Designing a minibinder against a bacterial nucleosidase

The target is 5'-methylthioadenosine/S-adenosylhomocysteine nucleosidase from Bacillota. The site spans several loops and neighboring helices and strands, mixing acidic side chains with hydrophobic ones.

Target sequence: MIGIIGAMEEEVNAILDKCEINQEKQILDCHFYEGKVFDKDIVVLQGGIGKVNAAICTSILISEYHPNFIINIGSAGGLQSNQNVGDVVISKEVAYHDVDVTAFGRQIGEIPGMPVVFKADSILVDKAKTILNEMNITYHHGLIVSGDQFIHQKVQVDEIKNNFPNALCSEMESTAIAQTCYKYQIPFIITRSLSDVFGKGNSSIQFDEYLKKASEASAKLCVELVKVA

Starting binder, 76 residues: SRKRDEDLTPAERQDRYLHKAFYAGLRFFRMLENLQQAEDPDQELIAEWERVAEEARRLWNAEDFEAAAKLLRAHL

The predicted pose of the binder on its target:
């Protein structure tokens, strides 16, 4: 059993179009699609927005389906000037940008009793890199940061970069998914397509064109990871 | 979901468009910030996007997420 977590309907549907889906189930506001691809059992989850919704749906996915590992896909805002719209970020590690327990000498992003960062599975990462190279897709491997903030203003981005100068992108779910996987001892990988890059002028690609291309690329990456895992 | 809009309950349709409006909004507001921070800002384009932002907030506050999503995506 392999778990796949997407957020946008377009992302989820692109995966489902490549799979044999035989059952749908809803628990709370978490939508599960059960099926097969390449003789392997899969469950695709369409989760909610933000850390708490992501943790709830991921915990339900693990408790109901007992996946061997979890793949998360989605969009993210790029934070580095060498990035372009449509590039893929592969998690080396993930951290919260909005956790501050520094009054007790902890690092920004560190929840007491948890690691400072949650590390993606290195075997899954190596396989994802090979697949992305075969697809001729530019990718970046490194730190993804998550938080319950609509990150769009320069002051918000500057604060993230000050605390995490090597952060490749920001979004709202990956670290909550990773923390849940950590507590259940489930391997994970996060892959995120850059919908925009902060500080880089106008994009010539329209959102619907970006979303279609990114959703298809993420779906192909997911299915190829399932095949070789 | 693979369901068409007409096959959804009103609550499911509202949720679909809430998510579409939210993700379109993330890109829209980040791109607006990029326009405002540009070395040579296009003030006419910025003013247009600020009017769209104001309307999108109004539609969102009225819980007209379908209209908000369509408005934002048409400008992206």

Every structure and binding outcome described here is computed, not measured. Each step mutates the working design, meaning the best binder so far.

1. Q: What follows from mutating leucine 26 to alanine in the binder's first helix? A: Predicted binding is improved, and the mutation is kept. Alanine still rests against target Phe150, which binder Arg30 now reaches as binder Phe22 lets go. The smaller side chain may leave room for the arginine to settle.

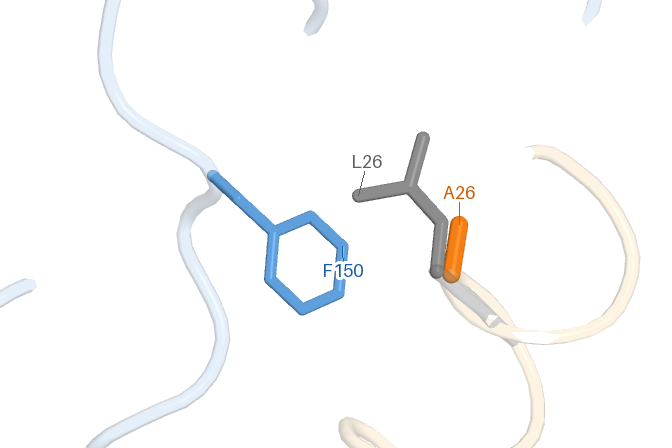
Leucine 26 to alanine beside target Phe150, with the old side chain gray, the new one orange and the target blue. Dashes in these pictures mark polar contacts in a single prediction; the text follows the consensus of the predictions, so the two can differ.

2. Q: How does arginine 16 to glycine, in the same helix, fare? A: The calculation strongly disfavors it, so arginine stays. The salt bridge to target Glu9 disappears, and binder Asp5 now lies near that like charge. Glycine may also loosen the helix.

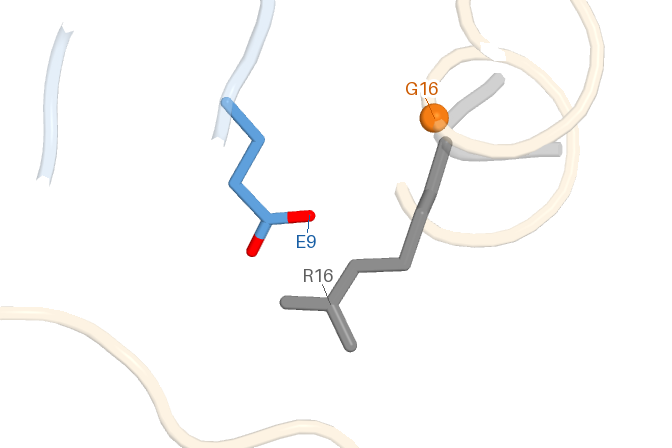
Arginine 16 to glycine, with target Glu9.

3. Q: What about tyrosine 23 to lysine, midway along this helix? A: Predicted binding is reduced, and tyrosine remains. Both side chains lie against target Met8, but lysine brings a positive charge near target Arg192, probably a poor trade for an aromatic ring.

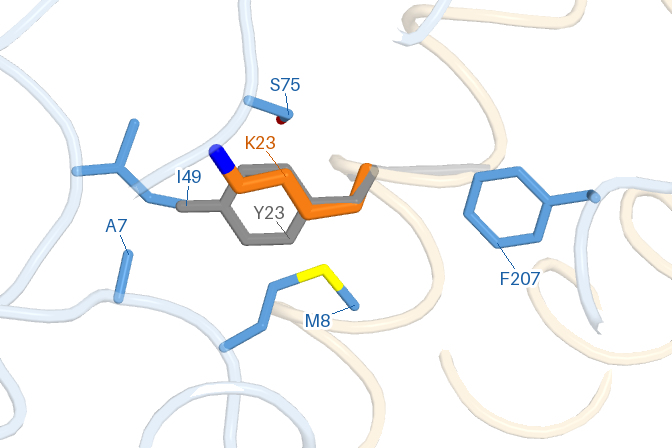
Tyrosine 23 to lysine, with target Ala7, Met8 and Phe207.

4. Q: Does leucine 18 to isoleucine, also in the first helix, matter? A: It is disfavored by the calculation and dropped. Either residue only grazes target Ile49, so the contacts offer no clear explanation.

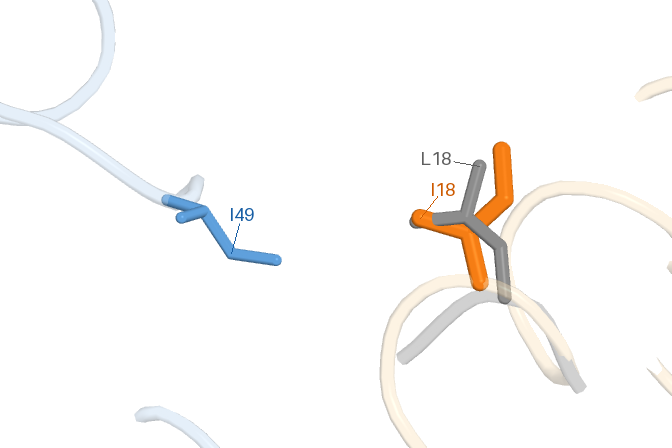
Leucine 18 to isoleucine, with target Ile49.

5. Q: What does serine 1 to isoleucine do in the binder's opening loop? A: It reduces predicted binding, so serine stays. Backbone hydrogen bonds to target Glu9, Asn13 and Tyr33 give way to packing against target Ile21, which apparently does not compensate.

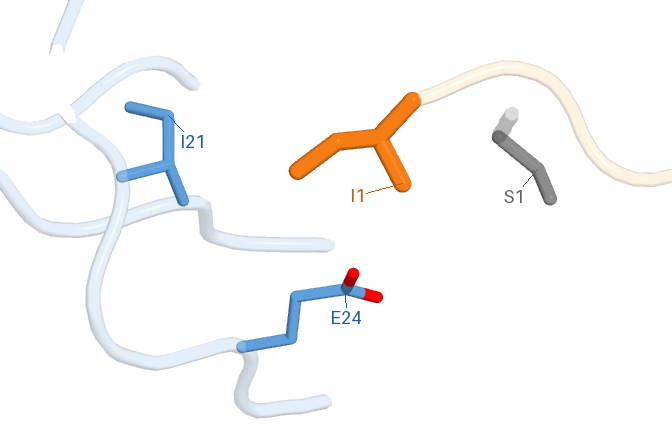
Serine 1 to isoleucine near target Ile21 and Glu24, with the old binder overlaid on the new pose.

6. Q: What happens with lysine 20 to arginine and arginine 30 to leucine in the first helix, plus arginine 73 to proline in the third? A: Predicted binding is greatly reduced, and none is kept. Binder position 20 holds target Glu10 but loses Glu9. Leucine gives up the salt bridge to target Asp196 and the hydrogen bond to the Ile151 backbone, while proline forfeits bridges to target Glu10 and Asp208. Lost charge pairing is a likely cause, though no single mutation can be blamed.

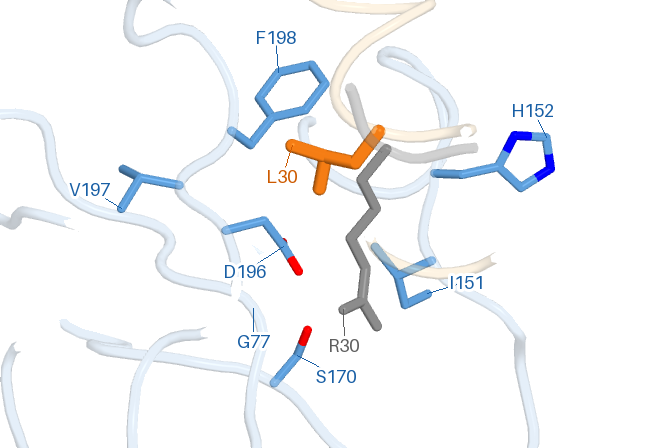
Arginine 30 to leucine, with target Ile151, Asp196 and Phe198.

7. Q: How about lysine 3 to histidine in the opening loop, with glutamate 12 to arginine and methionine 31 to valine in the first helix? A: The set is favored by the calculation and joins the working design. Binder positions 3 and 12 previously lack stable partners. Now histidine hydrogen-bonds to target Glu24, and arginine lies against target His31 and bonds to Tyr33. Valine nestles against target Asn202, where methionine only brushes nearby residues. Any of the three could contribute.

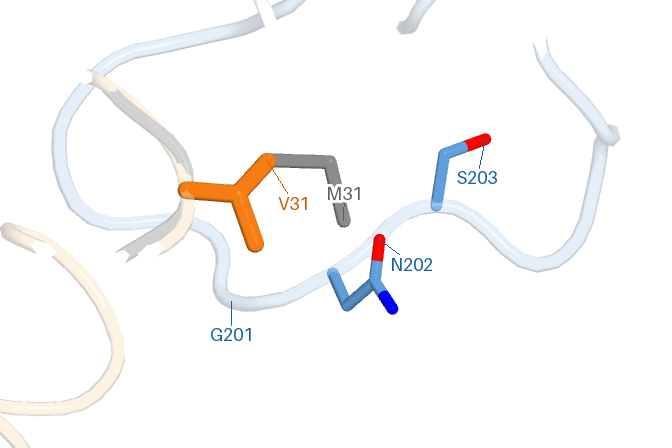
Methionine 31 to valine, with target Gly201, Asn202 and Ser203.

8. Q: What is the effect of histidine 19 to methionine in the first helix? A: Predicted binding is improved, and methionine is carried forward. It keeps the contact with target Ile49 and adds Ala7, suggesting that a flexible, nonpolar chain suits this hydrophobic patch.

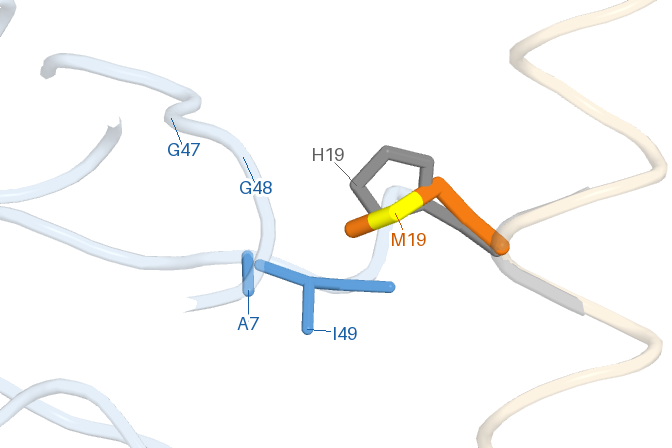
Histidine 19 to methionine, with target Ala7 and Ile49.

9. Q: What comes of three helical mutations, alanine 24 to threonine, arginine 30 to lysine and arginine 73 to tyrosine? A: The combination is strongly disfavored by the calculation and set aside. Threonine makes fuller contact with target Phe207. Lysine retains the bridge to target Asp196 but loses Gly77 and the Ile151 backbone, and tyrosine cannot form the bridges to target Glu10 and Asp208. Those losses plausibly outweigh the added packing.

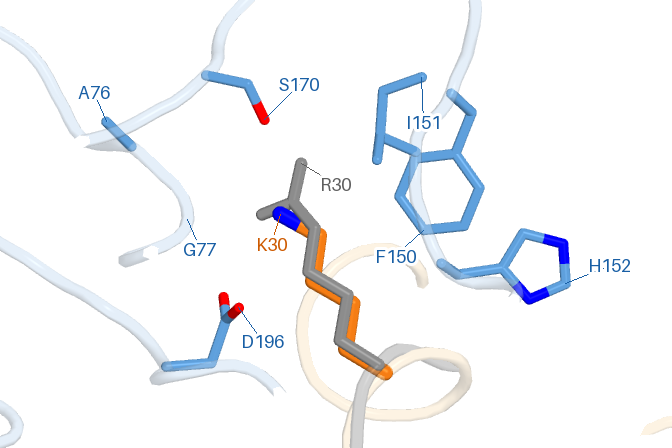
Arginine 30 to lysine, with target Gly77, Ile151 and Asp196.

10. Q: What if the first helix takes arginine 16 to asparagine, methionine 19 to phenylalanine and tyrosine 23 to valine? A: Predicted binding is sharply reduced, and the working design stands. Asparagine replaces the salt bridge to target Glu9 with hydrogen bonds to Glu9 and Gln46. Phenylalanine adds target Gly48, while valine trades target Ala7 for Phe207. As in step 2, binder Asp5 approaches target Glu9, so charge may be part of the problem.

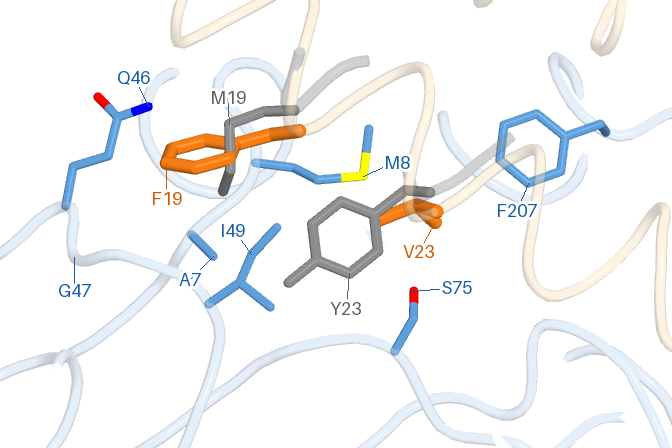
Methionine 19 to phenylalanine and tyrosine 23 to valine, with target Ala7, Met8, Ile49 and Phe207.

11. Q: How does aspartate 15 to glutamine, in the first helix, turn out? A: Predicted binding is essentially unchanged, so aspartate stays. Glutamine hydrogen-bonds to target His31 where aspartate has no lasting partner. A new hydrogen bond may only repay the cost of shedding water.

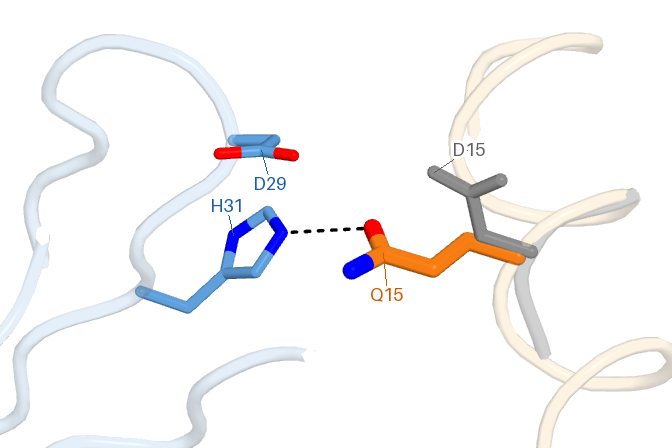
Aspartate 15 to glutamine, with target Asp29 and His31.

12. Q: What about arginine 12 to glutamate, tyrosine 17 to tryptophan and methionine 19 to histidine, along the same helix? A: The calculation disfavors the set, and it is dropped. Glutamate loses target His31 and Tyr33, histidine loses target Ala7, and neither ring at binder position 17 engages the target steadily. Undoing step 8 probably accounts for some of the decline.

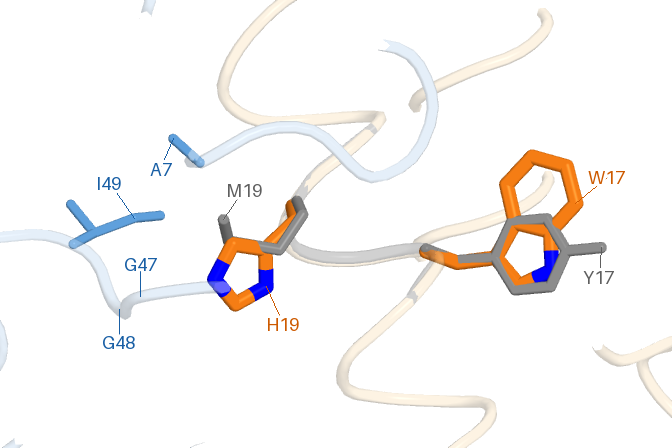
Methionine 19 to histidine and tyrosine 17 to tryptophan, with target Ala7 and Ile49.

13. Q: What does arginine 27 to asparagine do, farther along that helix? A: Predicted binding is reduced, and arginine remains. Asparagine keeps target Phe207 and the hydrogen bond to the Ser195 backbone, but misses the Ile205 backbone. It seems too short to span both.

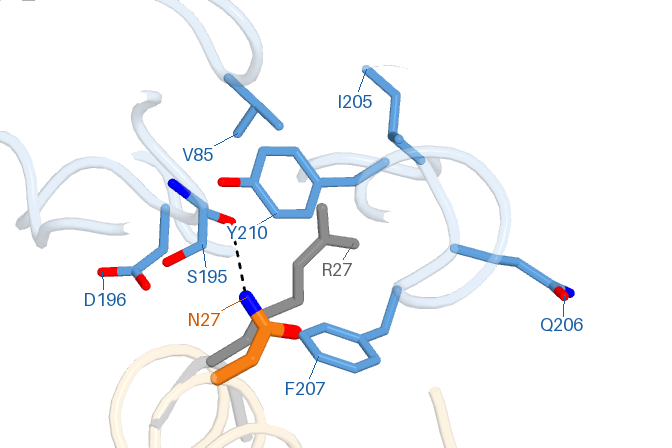
Arginine 27 to asparagine, with target Ser195, Ile205 and Phe207.

14. Q: How do arginine 27 to leucine, glutamate 33 to glutamine and arginine 73 to lysine, all in helices, fare together? A: They are disfavored by the calculation and not kept. Leucine lies against target Asp196 and Phe207 but makes neither of arginine's backbone bonds. Glutamine loses the bond to the backbone of target Lys154, and lysine bridges to target Asp208 but not Glu10. Each sheds a polar link, so the cost may be shared.

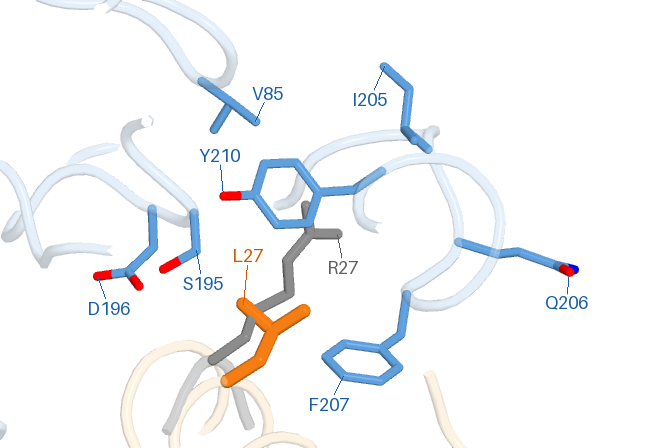
Arginine 27 to leucine, with target Ser195, Asp196, Ile205 and Phe207.

15. Q: What happens when arginine 2 to glutamate, in the opening loop, accompanies arginine 27 to asparagine and valine 31 to alanine? A: Predicted binding is greatly reduced, and all are discarded. Glutamate loses target Leu16 and the salt bridge to Asp17, asparagine again misses target Ile205, and alanine scarcely reaches target Asn202. The decline exceeds that of step 13, suggesting extra harm from one or both added mutations.

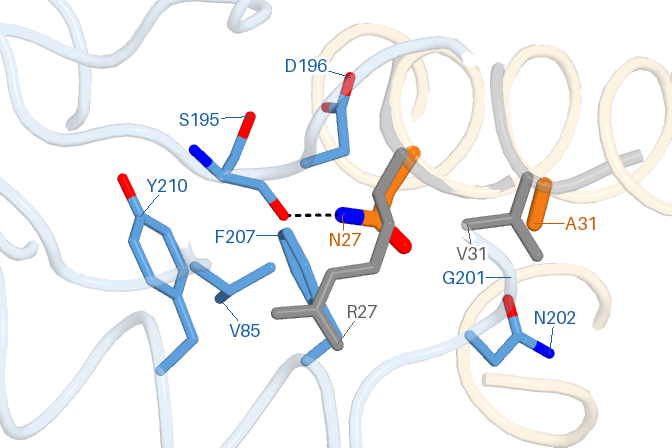
Arginine 27 to asparagine and valine 31 to alanine, with target Ser195, Asn202 and Phe207.

16. Q: What results from histidine 3 to phenylalanine, arginine 30 to asparagine and arginine 73 to valine? A: The calculation disfavors them, leaving the working design as it is. Phenylalanine exchanges the bond to target Glu24 for packing around Leu16 and Tyr33. Asparagine hydrogen-bonds to target Asp196 and valine makes a backbone bond with target Gln206, but both arginines' salt bridges are gone, which probably outweighs these gains.

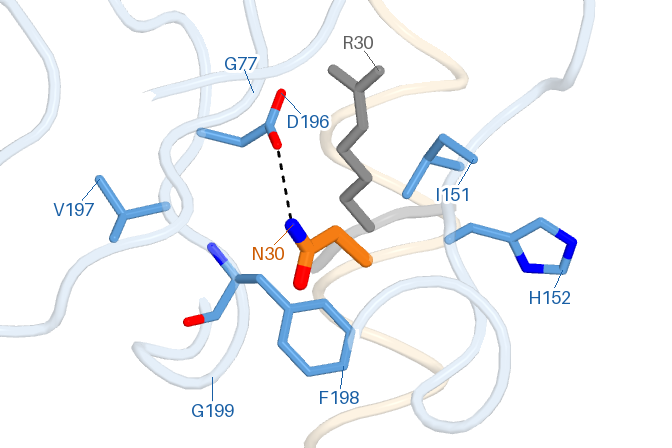
Arginine 30 to asparagine, with target Asp196 and Phe198.

The best design overall comes from step 8, with predicted binding greatly improved over the start and a confidently modelled interface. It carries lysine 3 to histidine, glutamate 12 to arginine, histidine 19 to methionine, leucine 26 to alanine and methionine 31 to valine.

Final sequence: SRHRDEDLTPARRQDRYLMKAFYAGARFFRVLENLQQAEDPDQELIAEWERVAEEARRLWNAEDFEAAAKLLRAHL

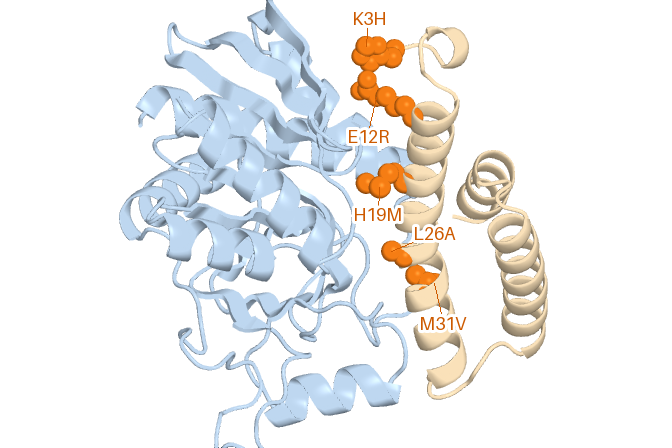
The final complex, with the target pale blue, the binder pale orange and the mutated side chains as orange spheres.

The predictions favor a binder that meets this target's acidic residues with long, positive side chains. Binder Arg2 pairs with target Asp17, binder Arg16 and Lys20 with target Glu9, binder Arg30 with target Asp196, and binder Arg73 with target Glu10 and Asp208. Binder Arg27 spans two target backbone sites. Among these, only binder positions 16 and 27 are tested alone.

At the hydrophobic patches, the predictions favor flexible Met19, aromatic Tyr23 and small Ala26 on the binder. Its His3, Arg12 and Val31 are favored as a group. The calculations argue against replacing the interface arginines, putting lysine at binder position 23, or introducing isoleucine at binder position 1 or 18.